Researcher: The target is a thioesterase domain-containing protein from Pseudomonadota: MKADERHLNPLGGVHGGFAATVLDSVTGCAVHSMLEAGVGYGTIDLNIKMCRPIPQNVELLATGNVINLSKNLGISEGKIVDENGKIYAYASATCMIIRK

The starting binder is this nanobody, with both chains numbered sequentially: EVQLVESGGGLVQPGGSLRLSCAASGSISGVDHMAWYRQAPGKGRELVAGILALDVIIYADSVKGRFTISRDNAKNTLYLQMNSLRPEDTAVYYCAFGIRVGGGRLRRPYWGQGTLVTVSS

A model of the two together, with the target as the first chain:
């Protein structure tokens, strides 16, 4: 993943909301990977730690993984790291699963 | 309803290339994300590449630099160009779309049937 000029705040830095959007997506994708067709899922809690500013035009790795999946809840975590394993942001997420 | 159909899988030698396609049909509004997953025998399903919110592209570390995800919005088609294939890339590859419903708070997962990629000499 890479932030570009579209993701800047008024002072020219990468907006904190960019990391949050990426972490929402990767934690959601992790839950998606465990679900069959015909179920719905929605994030009801996303807790984010902003460890380091996200640099512009630098390739970073965004990953997500499921911590626990039950009938109606998916819990996942996500992180944004560089090639050396330095953590830029971390999130935990709770997804509600609606089976209908 | 959304239907996803993958194509482009097959048998290829190590070092070879394949291009996977995923054609989406039906009610294609509210796309949250589009992704390729794979499942090797005896393993869980893993994310290979995705086009996420804000047009952010992600790759699994194991495929970065070798695989390229892209889309054609006019054709509602997702692509995966796979270069420099290795035996460990052998898996069933699944296309996945997450579609927002219920005013945008909820997502529904859609899956294709999968296309087999075998990398063997």

All structures and effects on binding here are computed predictions, not measurements.

The first design changes the binder with Ile58Thr and Gly98Asp. Ile58 grazes target Met1, Val26 and Ala62, and Gly98 grazes target His32. How does it bind compared with the start?

Modeller: More weakly, by prediction, so the start remains the working design. Asp98 packs against and hydrogen-bonds to target His32 and Tyr41, while Thr58 reaches only target Ala62. Binder His33 loses its hydrogen bond to target His32, and binder Arg108 nears the like-charged target Lys100. These costs may outweigh the gains.

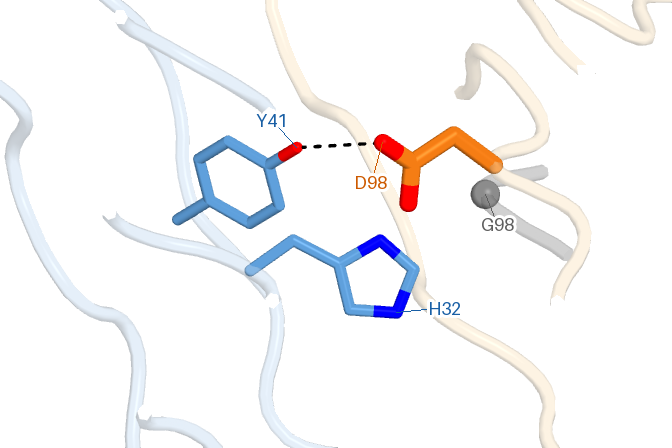
Gly98Asp, with the old residue gray, the new one orange, and target His32 and Tyr41 blue. Dashes in these pictures mark polar contacts in a single prediction; only those that persist from model to model count as bonds in the text.

Researcher: Binder His33 rests against target Cys29 and His32, hydrogen-bonding to the latter. Would His33Arg make a poorer binder?

Modeller: Yes, a poorer one is predicted. Arg33 forms a salt bridge with target Asp24, hydrogen-bonds to its backbone and to target Tyr41, and meets target Gly28. That apparently fails to repay the loss of the histidine's contacts and of binder Val56's packing against target Met1.

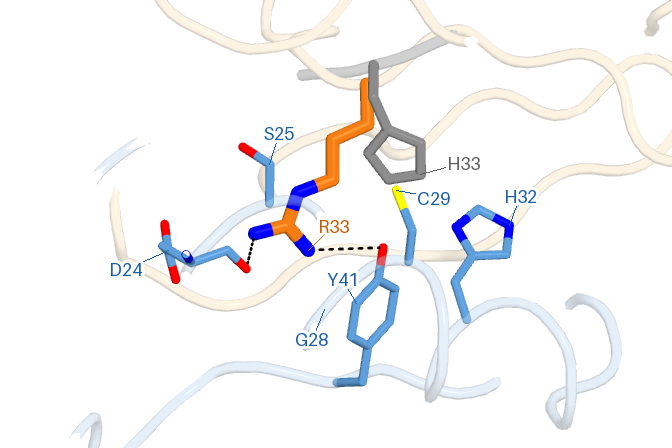
His33Arg with target Asp24, Gly28, Cys29, His32 and Tyr41.

Researcher: Binder Asp55 forms a salt bridge with target Arg6. After Asp55Leu, does the nanobody bind more or less avidly?

Modeller: Less avidly, the prediction suggests. Leu55 cannot be placed reliably, but a neutral side chain cannot pair with arginine's charge, which is the likely cost.

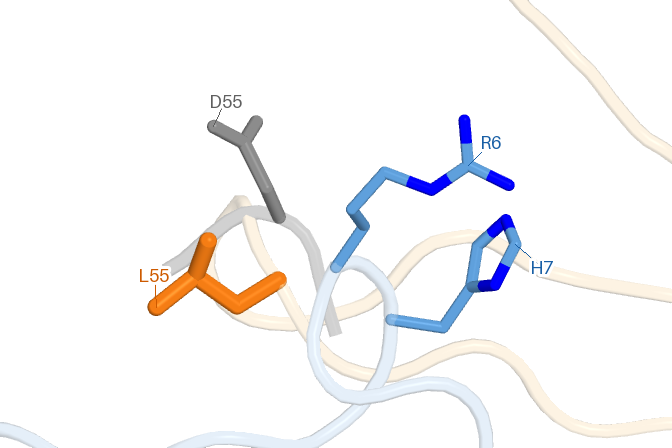
Asp55Leu with target Arg6 and His7.

Researcher: Binder Phe97 brushes target His32, and binder Arg108 skims target Gly38, Val39 and Gly40. Do Phe97Asn and Arg108Asn together weaken or strengthen the grip?

Modeller: They greatly weaken the predicted grip. No dependable arrangement emerges, and such light original contacts don't explain so large a drop.

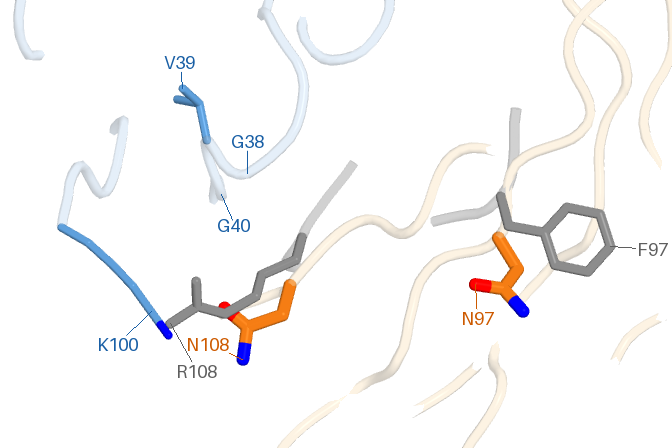
Arg108Asn and Phe97Asn with target Gly38, Val39, Gly40 and Lys100.

Researcher: Next come His33Glu and Arg107Asn. Binder His33 contacts target Cys29 and His32, while binder Arg107 lies against target Tyr41, their backbones hydrogen-bonded. Is this a weaker or stronger partner?

Modeller: Far weaker, it appears from the model, with the new contacts uncertain. Glutamate might repel target Asp24, and the shorter asparagine might lose the packing against target Tyr41, but the two effects cannot be separated.

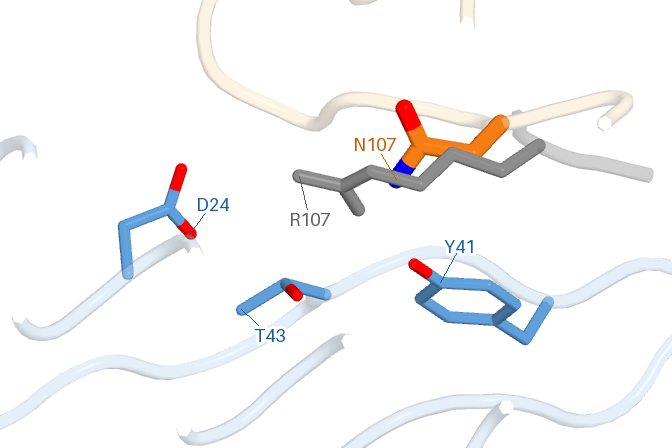
Arg107Asn with target Asp24, Tyr41 and Thr43.

Researcher: Binder Ile57 just reaches target Met1. Does Ile57Gln, together with Arg107Phe at that contact with target Tyr41, weaken the interaction?

Modeller: Yes, it sharply weakens the modelled interaction, and neither new residue settles into a clear position. Both designs that replace Arg107 fare badly, which hints that its side chain matters, though each carries a second change.

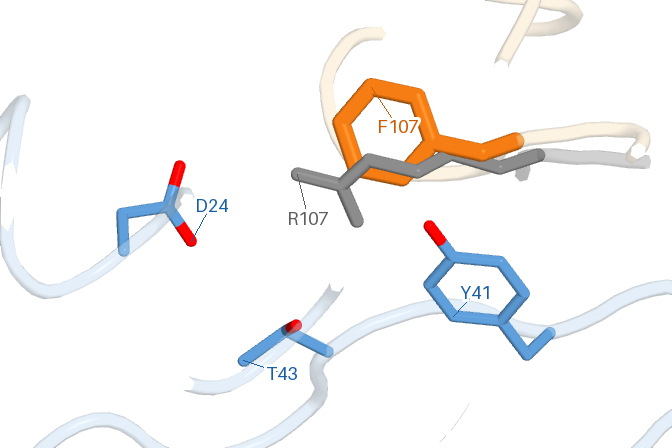
Arg107Phe with target Asp24, Tyr41 and Thr43.

Researcher: Binder Arg100 has only a glancing contact with target Asp24. How does Arg100His compare with the working design?

Modeller: It is predicted to bind about as well, and is not kept. His100 makes no lasting contact with the target, so the arginine probably contributes little.

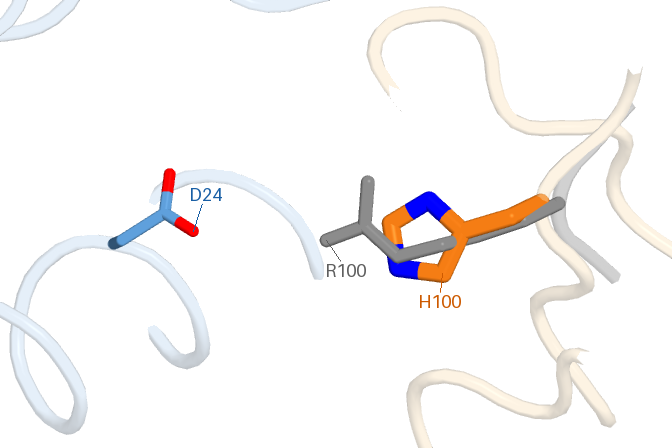
Arg100His with target Asp24.

Researcher: Binder Ala53 lightly touches target Thr21 and Ser25. Suppose Ala53Met were present. Would the binder be poorer?

Modeller: No, about as good as before in the model, and Ala53 stays. Methionine touches the same residues just as lightly, so its extra length seems to add no useful packing.

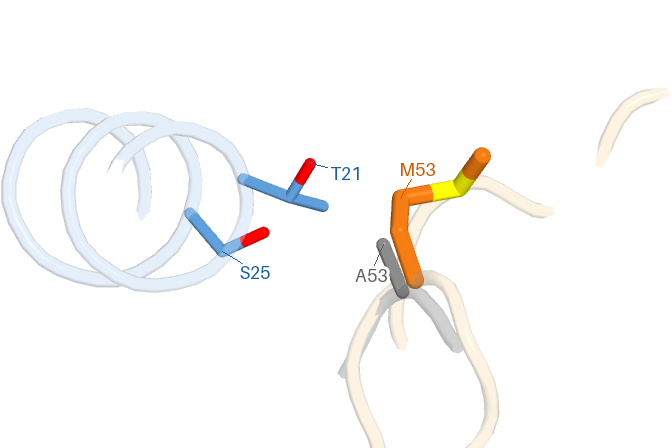
Ala53Met with target Thr21 and Ser25.

Researcher: Back to binder Ile58, which grazes target Met1, Val26 and Ala62. After Ile58Tyr, is binding more or less avid?

Modeller: Less avid, by prediction, and the tyrosine's placement is unclear. Isoleucine may suit these nonpolar neighbours better than either tyrosine or threonine, although threonine appears only alongside another change.

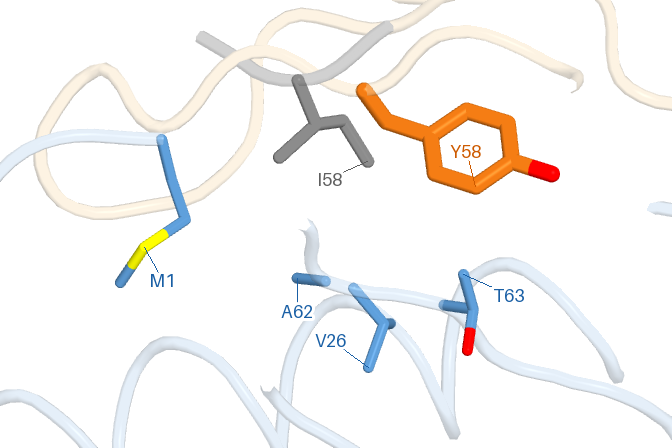
Ile58Tyr with target Met1, Val26, Ala62 and Thr63.

Researcher: Binder Phe97 and Tyr110 each brush target His32. What do Phe97Ser and Tyr110Leu do to the grip?

Modeller: They weaken the computed grip severely, leaving no trustworthy picture of the new contacts. Since these aromatic residues hardly meet the target, they may instead support the shape of the binder's CDR3 loop.

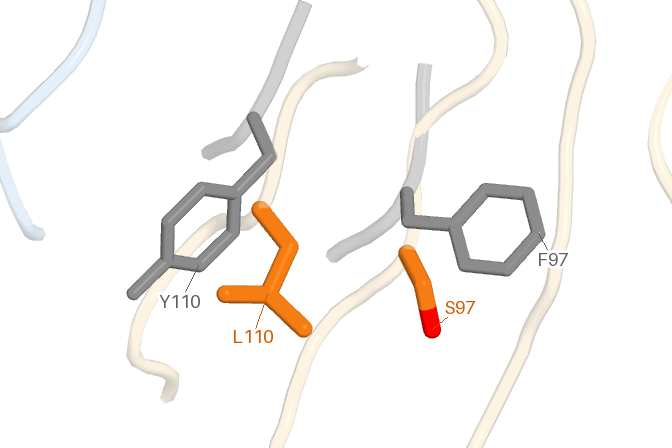
Phe97Ser and Tyr110Leu, with no target residue near enough to draw.

Researcher: With Tyr110Leu alone, at that faint contact with target His32, is the nanobody a weaker or stronger partner?

Modeller: Weaker, the model suggests. Leu110 holds no steady contact with the target, and may support the loop less well than a ring does. The paired design falls further, implying that Phe97Ser adds a cost there.

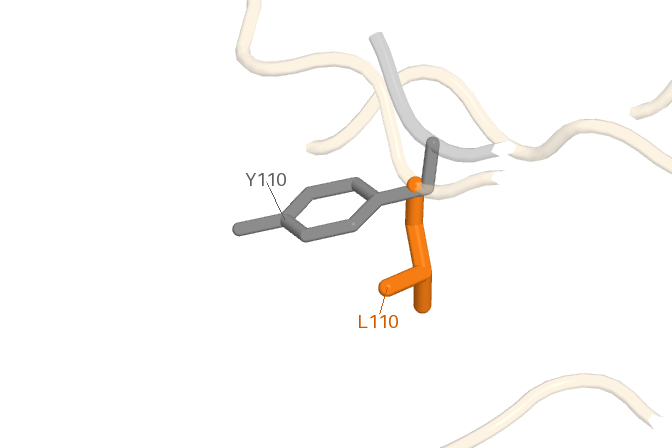
Tyr110Leu, with no target residue near enough to draw.

Researcher: Binder Leu106 packs against target Ile98. Does Leu106Ile weaken the interaction?

Modeller: No, the predicted interaction tightens, and this becomes the working design. Ile106 keeps the contact with target Ile98 and also rests on target Gly40. Branching nearer the backbone probably fits the strand surface that glycine leaves open.

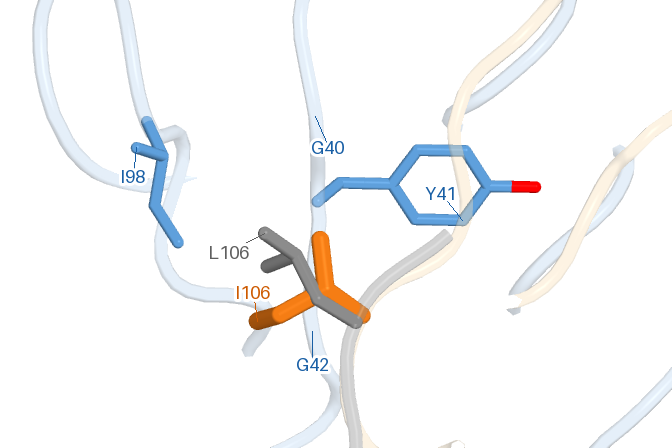
Leu106Ile with target Gly40, Tyr41, Gly42 and Ile98.

Researcher: Now His33Arg comes with Pro109Ala. Binder His33 still contacts target Cys29 and His32. Binder Pro109 lies against target His32, Val39 and Tyr41, with a backbone hydrogen bond to target Gly38. How does this design compare?

Modeller: It is predicted to bind more tightly, so both changes join the working design. Arg33 forms a salt bridge with target Asp24, packs against target Cys29 and hydrogen-bonds to target Tyr41. Ala109 stays against target His32 and Tyr41, and its backbone bonds to both target Gly38 and Val39. Binder Leu54 gains packing with target Phe18, while binder Ile106 loses target Gly40 and binder Arg107 loses a salt bridge to target Asp24.

Unlike proline, alanine has a backbone NH to donate, which may improve pairing with the target strand. His33Arg alone lowers predicted binding in the starting design, so either alanine outweighs it or arginine suits the altered surroundings.

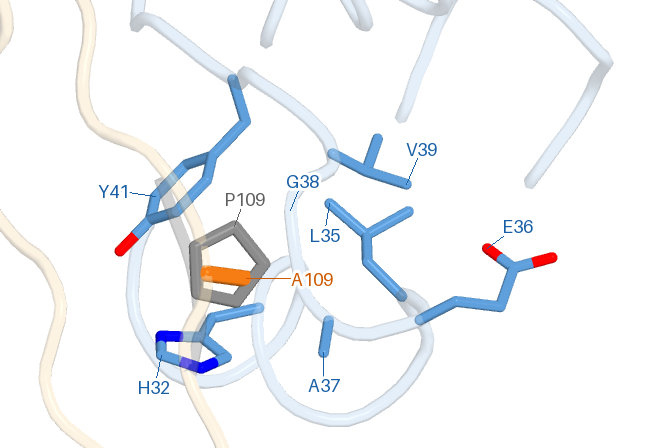
Pro109Ala with target His32, Gly38, Val39 and Tyr41.

Researcher: Binder Arg33 now engages target Asp24, Cys29 and Tyr41, and binder Tyr110 still brushes target His32. Do Arg33Lys and Tyr110Leu weaken or strengthen the grip?

Modeller: They weaken it greatly in the prediction. Lys33 packs against target Cys29 and His32 and hydrogen-bonds to target Tyr41, but lacks the salt bridge. Leu110 only grazes target His32. Lysine's charge may not substitute for arginine's longer reach, though Tyr110Leu is unfavorable alone and probably shares the blame.

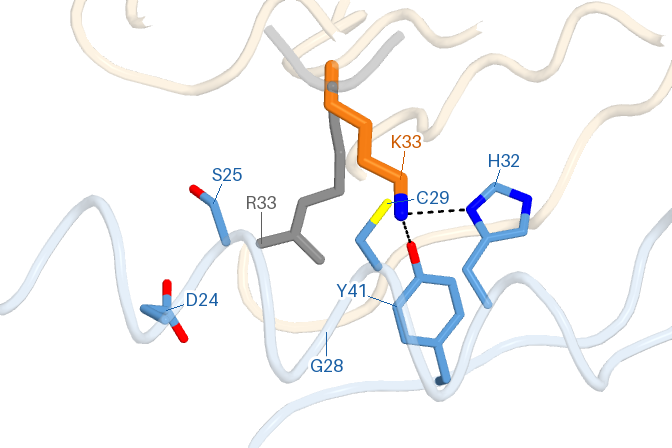
Arg33Lys with target Asp24, Cys29, His32 and Tyr41.

Researcher: Arg33Gly changes that same arginine, and Leu52Ala changes a binder leucine resting on target Ser25. Together, do they give a weaker or stronger partner?

Modeller: Far weaker, as modelled. Gly33 has no persistent target contact, Ala52 scarcely reaches target Ser25, and binder Leu54 loses its packing with target Phe18. Binder Arg108 gains packing with target Gly38, but shrinking both side chains likely leaves the target helix poorly covered.

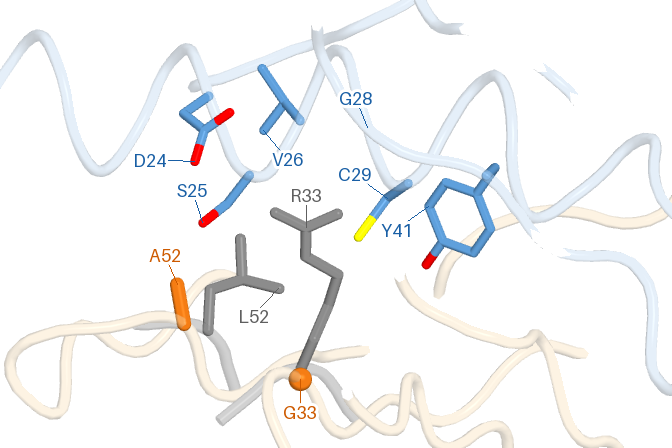
Arg33Gly and Leu52Ala with target Asp24, Ser25, Cys29 and Tyr41.

Researcher: Binder Gly98 skims target His32 and Tyr41, and binder Tyr110 skims target His32. Do Gly98Ala and Tyr110His weaken the interaction?

Modeller: No, the computed interaction tightens, and both are kept. The new residues make the same light contacts, while binder Arg33 and Leu54 lose packing with target Cys29 and Phe18, respectively. The contacts don't explain the gain. Alanine may stiffen the loop while histidine preserves a ring, but neither can be credited alone.

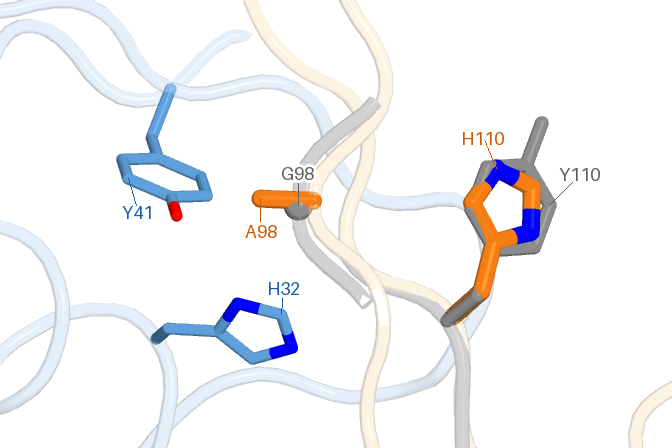
Gly98Ala and Tyr110His with target His32 and Tyr41.

Researcher: Which design is best overall?

Modeller: The one carrying His33Arg, Gly98Ala, Leu106Ile, Pro109Ala and Tyr110His, which is predicted to bind far better than the start: EVQLVESGGGLVQPGGSLRLSCAASGSISGVDRMAWYRQAPGKGRELVAGILALDVIIYADSVKGRFTISRDNAKNTLYLQMNSLRPEDTAVYYCAFAIRVGGGRIRRAHWGQGTLVTVSS

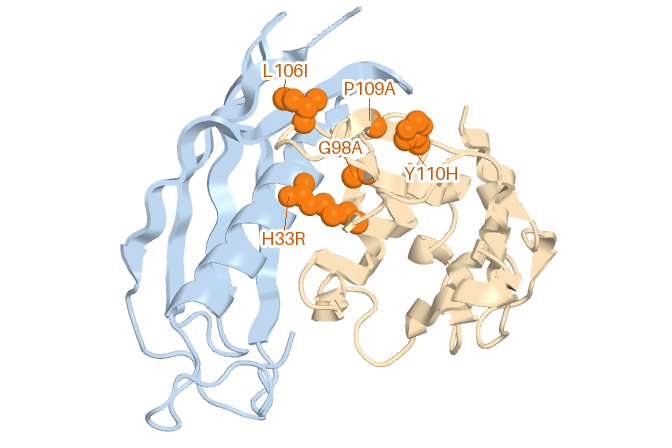
The final complex, with the target pale blue, the binder pale orange and the changed side chains as orange spheres.

Researcher: What does this target want from a binder?

Modeller: The predictions favor a CDR3 that pairs with the target strand from Gly38 to Tyr41. Binder Arg107 and Ala109 supply backbone hydrogen bonds, binder Arg108 bonds to the backbone of target Gly38, and the branched, nonpolar binder Ile106 covers target Gly40, Tyr41 and Ile98.

Along the target helix, they favor binder Arg33 paired with target Asp24, at least alongside binder Ile106 and Ala109. Nonpolar binder Leu52, Leu54 and Val56 cover target Ser25, Thr21, Phe18 and Val22. The framework aromatics Tyr37 and Trp111, never varied, rest on target Ser33 and hydrogen-bond to the target backbone.

They disfavor leucine in place of binder Asp55 or Tyr110, and tyrosine in place of binder Ile58. Paired changes also warn against replacing binder Phe97, Arg107 or Arg108, trimming Leu52, or putting aspartate at 98 or glutamate, lysine or glycine at 33. Even positions that hardly touch the target can matter, so each change is best judged together with its neighbours.